Scientist: The target is 6,7-dimethyl-8-ribityllumazine synthase, a bacterial enzyme of riboflavin synthesis.

Its sequence is MKNTQSDIGKSDKVSPNWKIGIVHSSFYKEDVLKMVESAQEFLVESGINPDNISVYAVAGCFEIPLIGSALADKGQANALMGLGIVVQGETQHAQEIAKQSARGMMNIQVKYKIPFANEVLHVDSLEDAQVRLDAKGREAAMAVLSSLLLLEDVGMK

The starting 92-residue minibinder is MNLKEFKKYQQENIEIQKANVKRPGNLMKWKLYYKAILRLKRLYKEFKEKHGEMDEEMEEIEKQLDELEKKIKKQYEIEKKIDAIENKHHHH

Folding the sequences together gives this model.
Amino acid sequence: MKNTQSDIGKSDKVSPNWKIGIVHSSFYKEDVLKMVESAQEFLVESGINPDNISVYAVAGCFEIPLIGSALADKGQANALMGLGIVVQGETQHAQEIAKQSARGMMNIQVKYKIPFANEVLHVDSLEDAQVRLDAKGREAAMAVLSSLLLLEDVGMK
Amino acid sequence: MNLKEFKKYQQENIEIQKANVKRPGNLMKWKLYYKAILRLKRLYKEFKEKHGEMDEEMEEIEKQLDELEKKIKKQYEIEKKIDAIENKHHHH
Repeated sequence: MKNTQSDIGKSDKVSPNWKIGIVHSSFYKEDVLKMVESAQEFLVESGINPDNISVYAVAGCFEIPLIGSALADKGQANALMGLGIVVQGETQHAQEIAKQSARGMMNIQVKYKIPFANEVLHVDSLEDAQVRLDAKGREAAMAVLSSLLLLEDVGMK
Repeated sequence: MNLKEFKKYQQENIEIQKANVKRPGNLMKWKLYYKAILRLKRLYKEFKEKHGEMDEEMEEIEKQLDELEKKIKKQYEIEKKIDAIENKHHHH
């Protein structure tokens, strides 16, 4: 099975019809949107139909699992990703937000058996997140696609 | 992927792109449409180089890919110009 970044353009196993939901925080919106755009670009470069990528802006990271679970429950997503930035010292309760958001995404992934990539970046400064946005967006997309391919291999969606 | 499967894959994606270009979109959507069509053209080129088999149906697929790319690229360039104008106003 080929499900790495090097498989772009060489594999037809990525379905253009997979529905991918991107749920992202509105805090540090300009920066988070760079991560969203990077993820969208990687998905399309890998063969996902642009019209099957849905993007949802939510108030904060706690709402990522809420909207993600709604999409999963309605069968409107084959995979999800949660994108956000929490900055220690600037974001109130940063550690708890990052921890509980991650737990929520994990629980949804297991409950519905769909990928839910987590790129809620918990950083000491916004600058630390800013230098990684493109890479983290691509990593979220790659993780989603890799998991979808594996789920097909094991007889799941 | 054999020739029959490749033709089907390309034809299905061409129909998706034809439907997509009829809808209005912002800069990001046209950027993604452009990346999608460039990917289909890359796959076509790689398949042709690997297998060397070309027939009239494959030639028609190439023609449709070229036509879609030109249309999508034109819209993407228009949206880039609009975005550049709007960013100029926001950065003053």

Where does the binder sit?

Colleague: Mainly on a target helix bearing Glu37, Glu41, Val44 and Glu45, and the following loop with Asn49, Pro50 and Asp51. The binder's second helix supplies most contacts. All structures and outcomes here are computed rather than measured.

Scientist: Will changing binder methionine 1 to serine, lysine 35 to asparagine and alanine 36 to isoleucine strengthen binding? The originals touch target Asp12, Glu41 and Glu45, and Pro50, respectively.

Colleague: No, predicted binding is far weaker, with no reliable pose. A lost salt bridge or crowding at Pro50 might contribute.

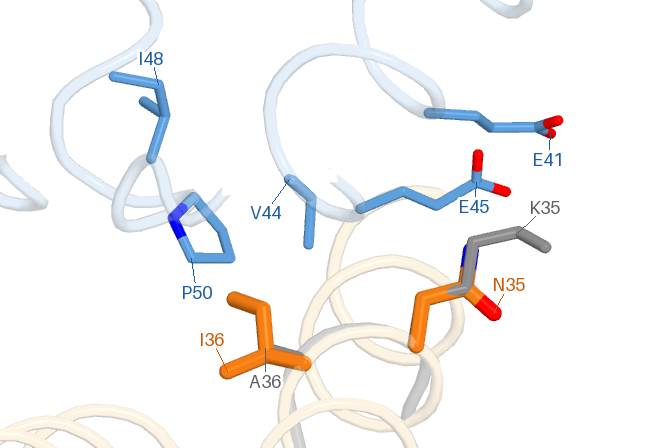
Lysine 35 to asparagine and alanine 36 to isoleucine are overlaid on the earlier pose, with old side chains gray, new ones orange, and target residues including Glu45 and Pro50 blue. The close-ups each come from a single predicted structure, whose polar contacts are dashed; only those that persist from model to model count as bonds in the text.

Scientist: What is your opinion of methionine 1 to tyrosine, methionine 28 to proline and lysine 29 to methionine? Binder Met1 touches target Asp12, Met28 lies against Glu37 and Gln40, and Lys29 hydrogen-bonds to Pro50's backbone.

Colleague: Expect much poorer binding. The binder shifts, its Pro28 loses steady contact, and Met29 merely rests on target Pro50. Proline may also disturb the second helix.

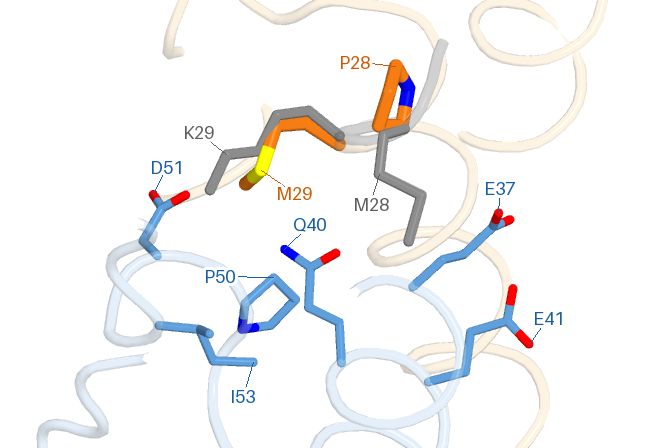
Lysine 29 to methionine and methionine 28 to proline, with target Glu37, Gln40 and Pro50.

Scientist: Is isoleucine 16 to valine, arginine 39 to methionine and glutamate 46 to glutamine an upgrade or a downgrade? Binder Ile16 touches target Asn49, Arg39 lies along Glu45 to Gly47, and the binder's Glu46 has no steady partner.

Colleague: A large predicted downgrade. Binder Val16 only grazes the target, and Met39 lacks arginine's hydrogen bond to the target's Glu45 backbone. Either loss could matter.

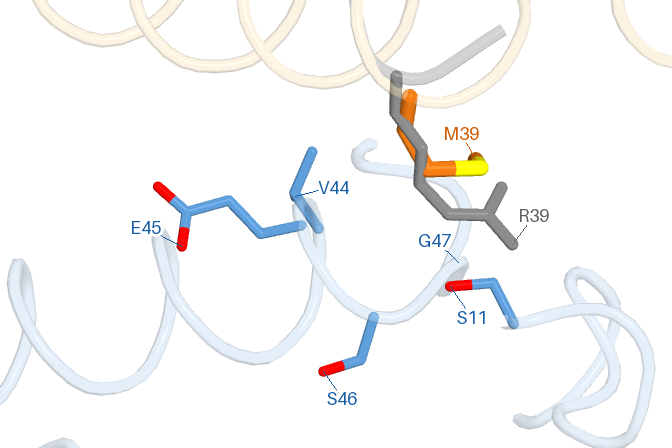
Arginine 39 to methionine, with target Glu45, Ser46 and Gly47.

Scientist: How would you classify tyrosine 33 to aspartate with alanine 36 to proline? Both originals touch target Pro50, and the tyrosine hydrogen-bonds to Asp51.

Colleague: Strongly affinity-reducing in the prediction, with no dependable placement. Aspartate plausibly repels target Asp51, while proline may break the helix.

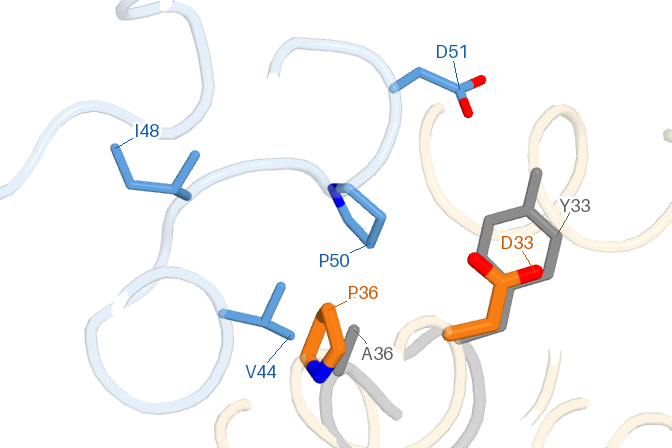
Alanine 36 to proline and tyrosine 33 to aspartate, overlaid on the earlier pose with target Pro50 and Asp51.

Scientist: How do leucine 32 to phenylalanine and arginine 39 to proline affect the bound state? The leucine nestles among target Gln40, Glu41, Val44 and Pro50; the arginine holds Glu45's backbone.

Colleague: The modelled complex is greatly destabilised and its geometry uncertain. The ring may fit badly, or proline may distort the helix.

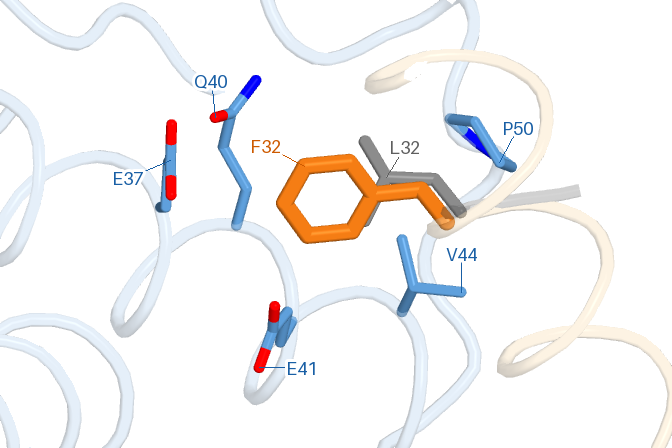
Leucine 32 to phenylalanine, overlaid on the earlier pose with target Gln40, Val44 and Pro50.

Scientist: Would lysine 29 to arginine, lysine 35 to isoleucine and glutamate 53 to tyrosine be preferred over the start? The lysines engage target Pro50's backbone and the Glu41–Glu45 patch, respectively; the glutamate, in a loop, has no steady contact.

Colleague: Yes, it is predicted to bind better and becomes the best design so far, carrying all three forward. Binder Arg29 forms a salt bridge with target Asp51, and Ile35 covers target Glu41, Val44 and Glu45. Charge pairing and nonpolar burial may both help, though neither is isolated. Binder Tyr53 finds no partner.

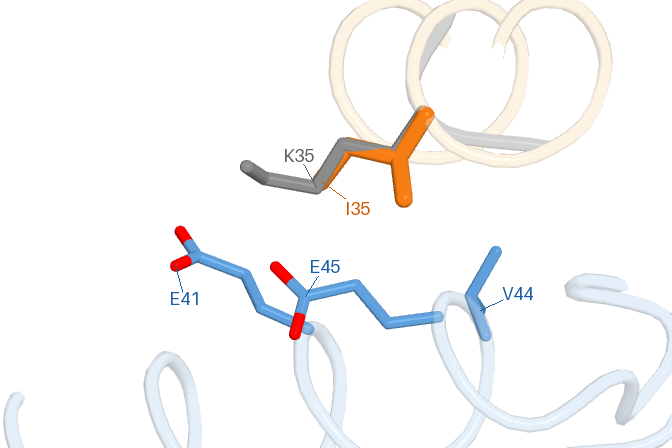
Lysine 35 to isoleucine, with target Glu41, Val44 and Glu45.

Scientist: Will tyrosine 9 to proline, arginine 23 to phenylalanine and tyrosine 33 to phenylalanine tighten that design's grip? Binder Tyr9 lacks steady contact, while Arg23 and Tyr33 both bond with target Asp51.

Colleague: No, computed binding is far weaker. The pose moves and both bonds vanish, although binder Phe33 still meets target Pro50. Proline in the first helix could also be responsible.

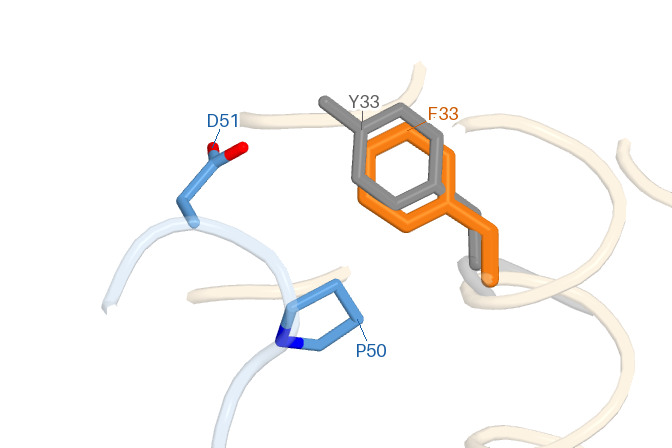
Tyrosine 33 to phenylalanine, with target Pro50 and Asp51.

Scientist: What is your view of tyrosine 33 to arginine with histidine 51 to leucine? The tyrosine touches target Pro50 and Asp51; the histidine has no lasting contact.

Colleague: Predicted binding is much poorer. No trustworthy pose emerges, so contacts cannot explain why.

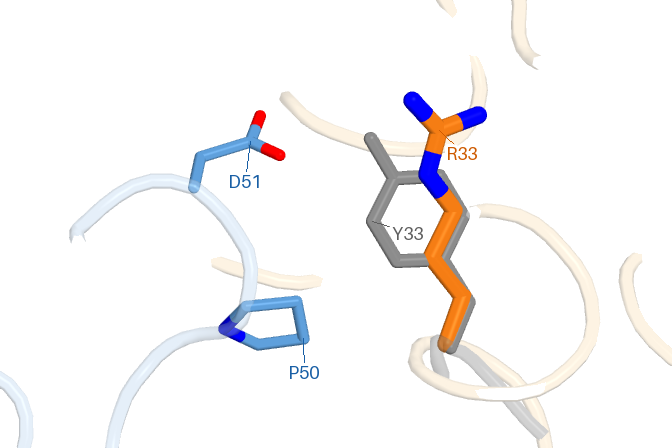
Tyrosine 33 to arginine, overlaid on the earlier pose with target Pro50 and Asp51.

Scientist: Is arginine 23 to histidine with lysine 31 to asparagine a step up or down? The arginine forms a salt bridge with target Asp51, the lysine with Glu37 and Glu41.

Colleague: Neither; it is a predicted sideways move and is not kept. Binder His23 brushes target Asp51, and Asn31 hydrogen-bonds to target Glu41. Those salt bridges seem dispensable, perhaps because water competes for the charges.

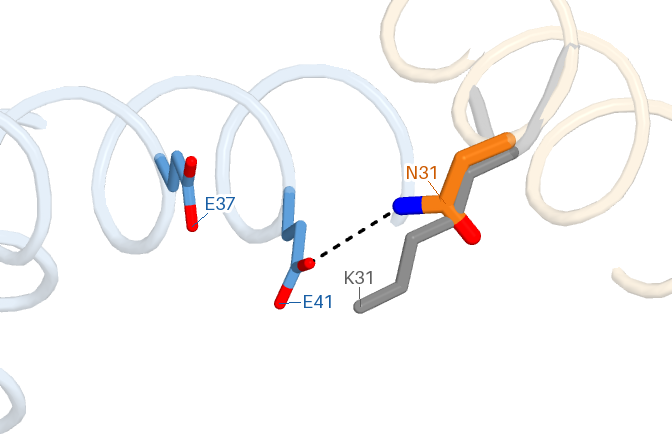
Lysine 31 to asparagine, with target Glu37 and Glu41.

Scientist: Classify methionine 1 to asparagine with leucine 32 to serine. Here the methionine skims target Asp12, while the leucine sits among Gln40, Glu41, Val44 and Pro50.

Colleague: Sharply affinity-reducing, as modelled. Binder Ser32 reaches only target Pro50, which binder Ala36 no longer packs against, and Asn1 has no steady partner. Serine is probably too small and polar to replace leucine.

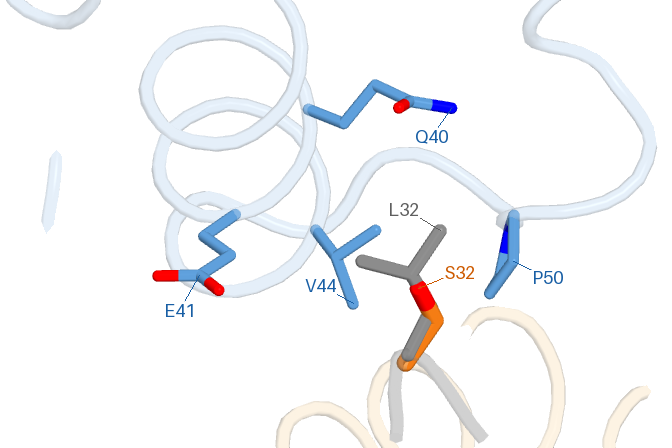
Leucine 32 to serine, with target Gln40, Glu41, Val44 and Pro50.

Scientist: What do asparagine 13 to glutamine, isoleucine 16 to tyrosine and methionine 28 to tyrosine do to the complex? The asparagine grazes target Pro16, the isoleucine touches Pro16 and Asn49, and the methionine Glu37 and Gln40.

Colleague: It is predicted to be much less stable. Yet binder Tyr16 gains a hydrogen bond to target Asn17, while leaving Asn49, and Tyr28 bonds to target Glu41 and Glu37's backbone. New hydrogen bonds may not repay the cost of accommodating bulky rings.

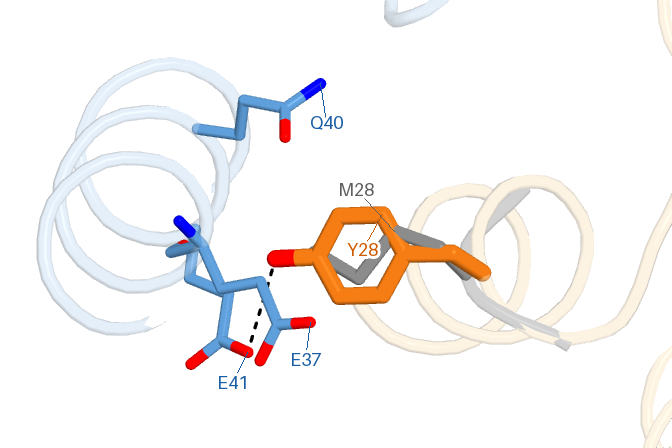
Methionine 28 to tyrosine, with target Glu37, Gln40 and Glu41.

Scientist: Would you prefer glutamine 11 to lysine, isoleucine 16 to methionine and arginine 39 to lysine over the best design so far? The glutamine has no steady partner, the isoleucine meets target Pro16 and Asn49, and the arginine Glu45 to Gly47.

Colleague: No, the existing design is expected to bind far better. The replacements keep the same contacts, leaving the drop unexplained.

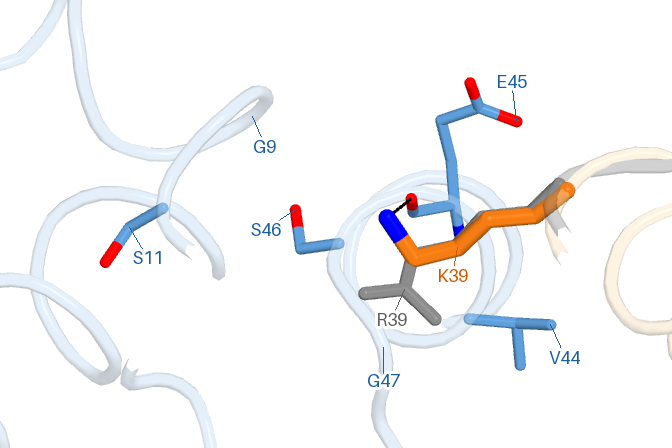
Arginine 39 to lysine, with target Glu45, Ser46 and Gly47.

Scientist: Will arginine 23 to asparagine, tyrosine 33 to serine and arginine 39 to glutamine engage the target more strongly? The first two originals bond with target Asp51, the third with Glu45's backbone.

Colleague: No, far less strongly, by prediction. Binder Asn23 and Ser33 hardly reach the target, and Gln39 touches target Glu45 without the hydrogen bond. These side chains may be too short.

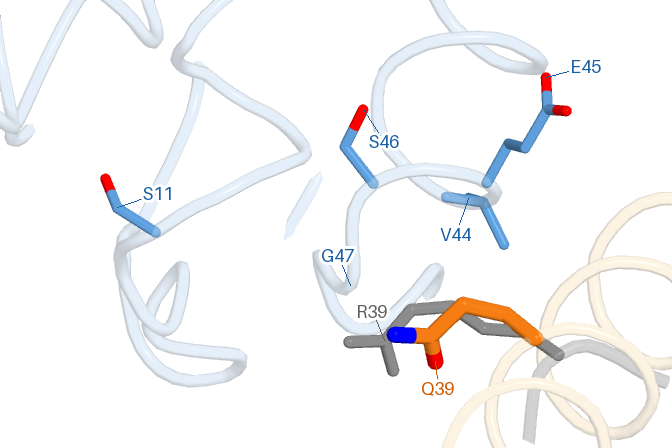
Arginine 39 to glutamine, with target Glu45, Ser46 and Gly47.

Scientist: How do you judge leucine 32 to isoleucine with arginine 39 to lysine? The originals sit around target Val44 and along Glu45 to Gly47, respectively.

Colleague: Computed binding is much poorer, without a credible pose. Both changes look conservative, but isoleucine branches nearer the backbone and lysine lacks arginine's flat, branched tip, so exact shape may matter.

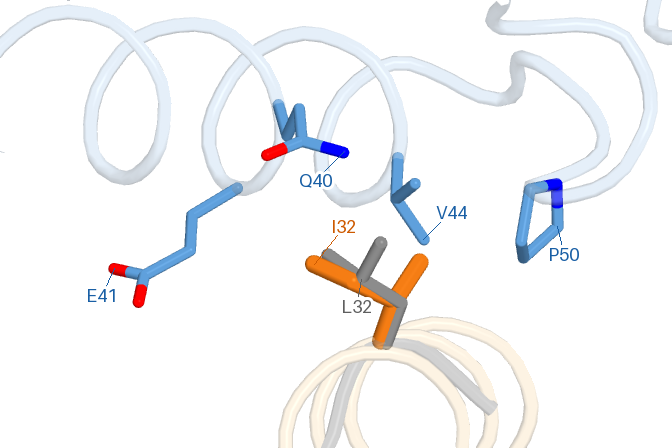
Leucine 32 to isoleucine, overlaid on the earlier pose with target Gln40, Val44 and Pro50.

Scientist: Is tyrosine 33 to arginine with glutamate 59 to lysine an upgrade or a downgrade? The tyrosine contacts target Pro50 and Asp51; the glutamate, in the third helix, has no steady contact.

Colleague: A predicted upgrade, and both are carried forward. Binder Arg33 forms a salt bridge with target Asp51, against which binder Arg23 and Arg29 now pack. Arg29 also bonds to target Pro50's backbone. Binder Lys59 finds no partner but may suit the acidic site electrostatically. The same Arg33 fares badly alongside histidine 51 to leucine, so the accompanying substitution seems to matter.

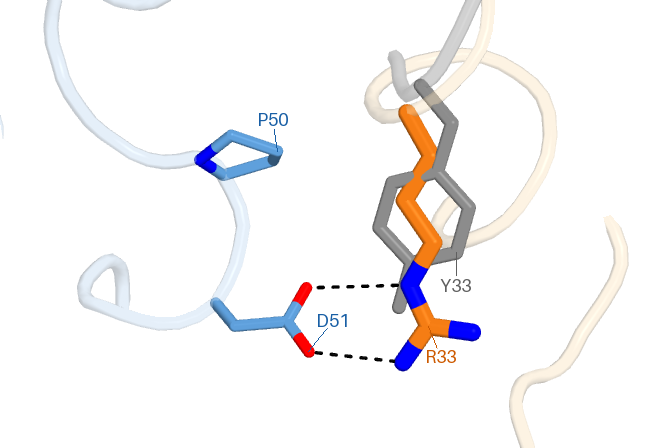
Tyrosine 33 to arginine, with target Pro50 and Asp51.

Scientist: How would you characterise asparagine 20 to lysine with methionine 28 to isoleucine? The asparagine hydrogen-bonds to target Asn49 and touches Asp51; the methionine spans Glu37 and Gln40.

Colleague: The modelled bound state is greatly destabilised. Binder Lys20 loses target Asn49, Ile28 loses target Gln40, and binder Arg23 loses its salt bridge. Another positive charge may overcrowd the area around target Asp51.

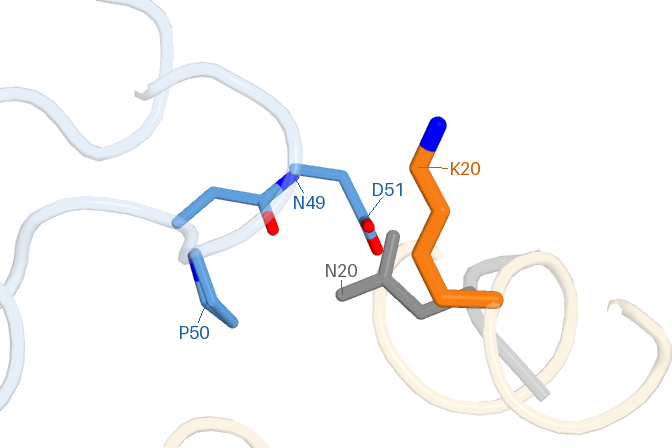
Asparagine 20 to lysine, with target Asn49, Pro50 and Asp51.

Scientist: Would isoleucine 16 to leucine, arginine 33 to tyrosine and arginine 39 to alanine be preferred? The originals engage target Pro16 and Asn49, Asp51, and Glu45 and Gly47, respectively.

Colleague: No, predictions strongly favor the best design so far. Binder Leu16 keeps the same partners, Tyr33 trades the salt bridge for packing and a hydrogen bond, and Ala39 loses the backbone bond. Binder Arg29 also releases target Ile53's backbone. The lost polar contacts plausibly contribute.

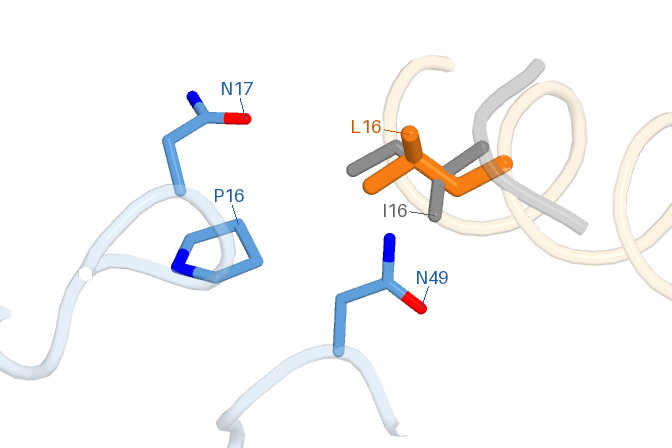
Isoleucine 16 to leucine, with target Pro16, Asn17 and Asn49.

Scientist: Which design is best overall?

Colleague: The one combining lysine 29 to arginine, tyrosine 33 to arginine, lysine 35 to isoleucine, glutamate 53 to tyrosine and glutamate 59 to lysine. It is predicted to bind far better than the start, with a confidently modelled interface.

Its sequence is MNLKEFKKYQQENIEIQKANVKRPGNLMRWKLRYIAILRLKRLYKEFKEKHGYMDEEMKEIEKQLDELEKKIKKQYEIEKKIDAIENKHHHH

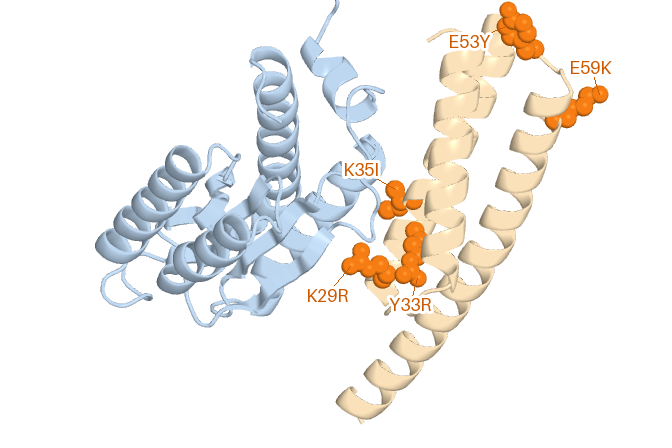
The final complex shows the target in pale blue, the binder in pale orange, and side chains changed from the start as orange spheres.

Scientist: What does this target want from a binder?

Colleague: The predictions favor nonpolar packing along the target helix, from binder Met28, Leu32 and Ile35, with small Ala36 against target Pro50 and binder Ile16 against target Pro16 and Asn49. They favor binder Arg29 and Arg33 around target Asp51, and hydrogen bonds from binder Asn20 to target Asn49 and from binder Arg39 to target Glu45's backbone. Binder Arg23 and Lys31 appear more negotiable.

They disfavor prolines in the helices, an acidic residue facing target Asp51, and even conservative replacements at binder positions 16, 28, 32 and 39. Because the substitutions always come in groups, each of these preferences remains an inference.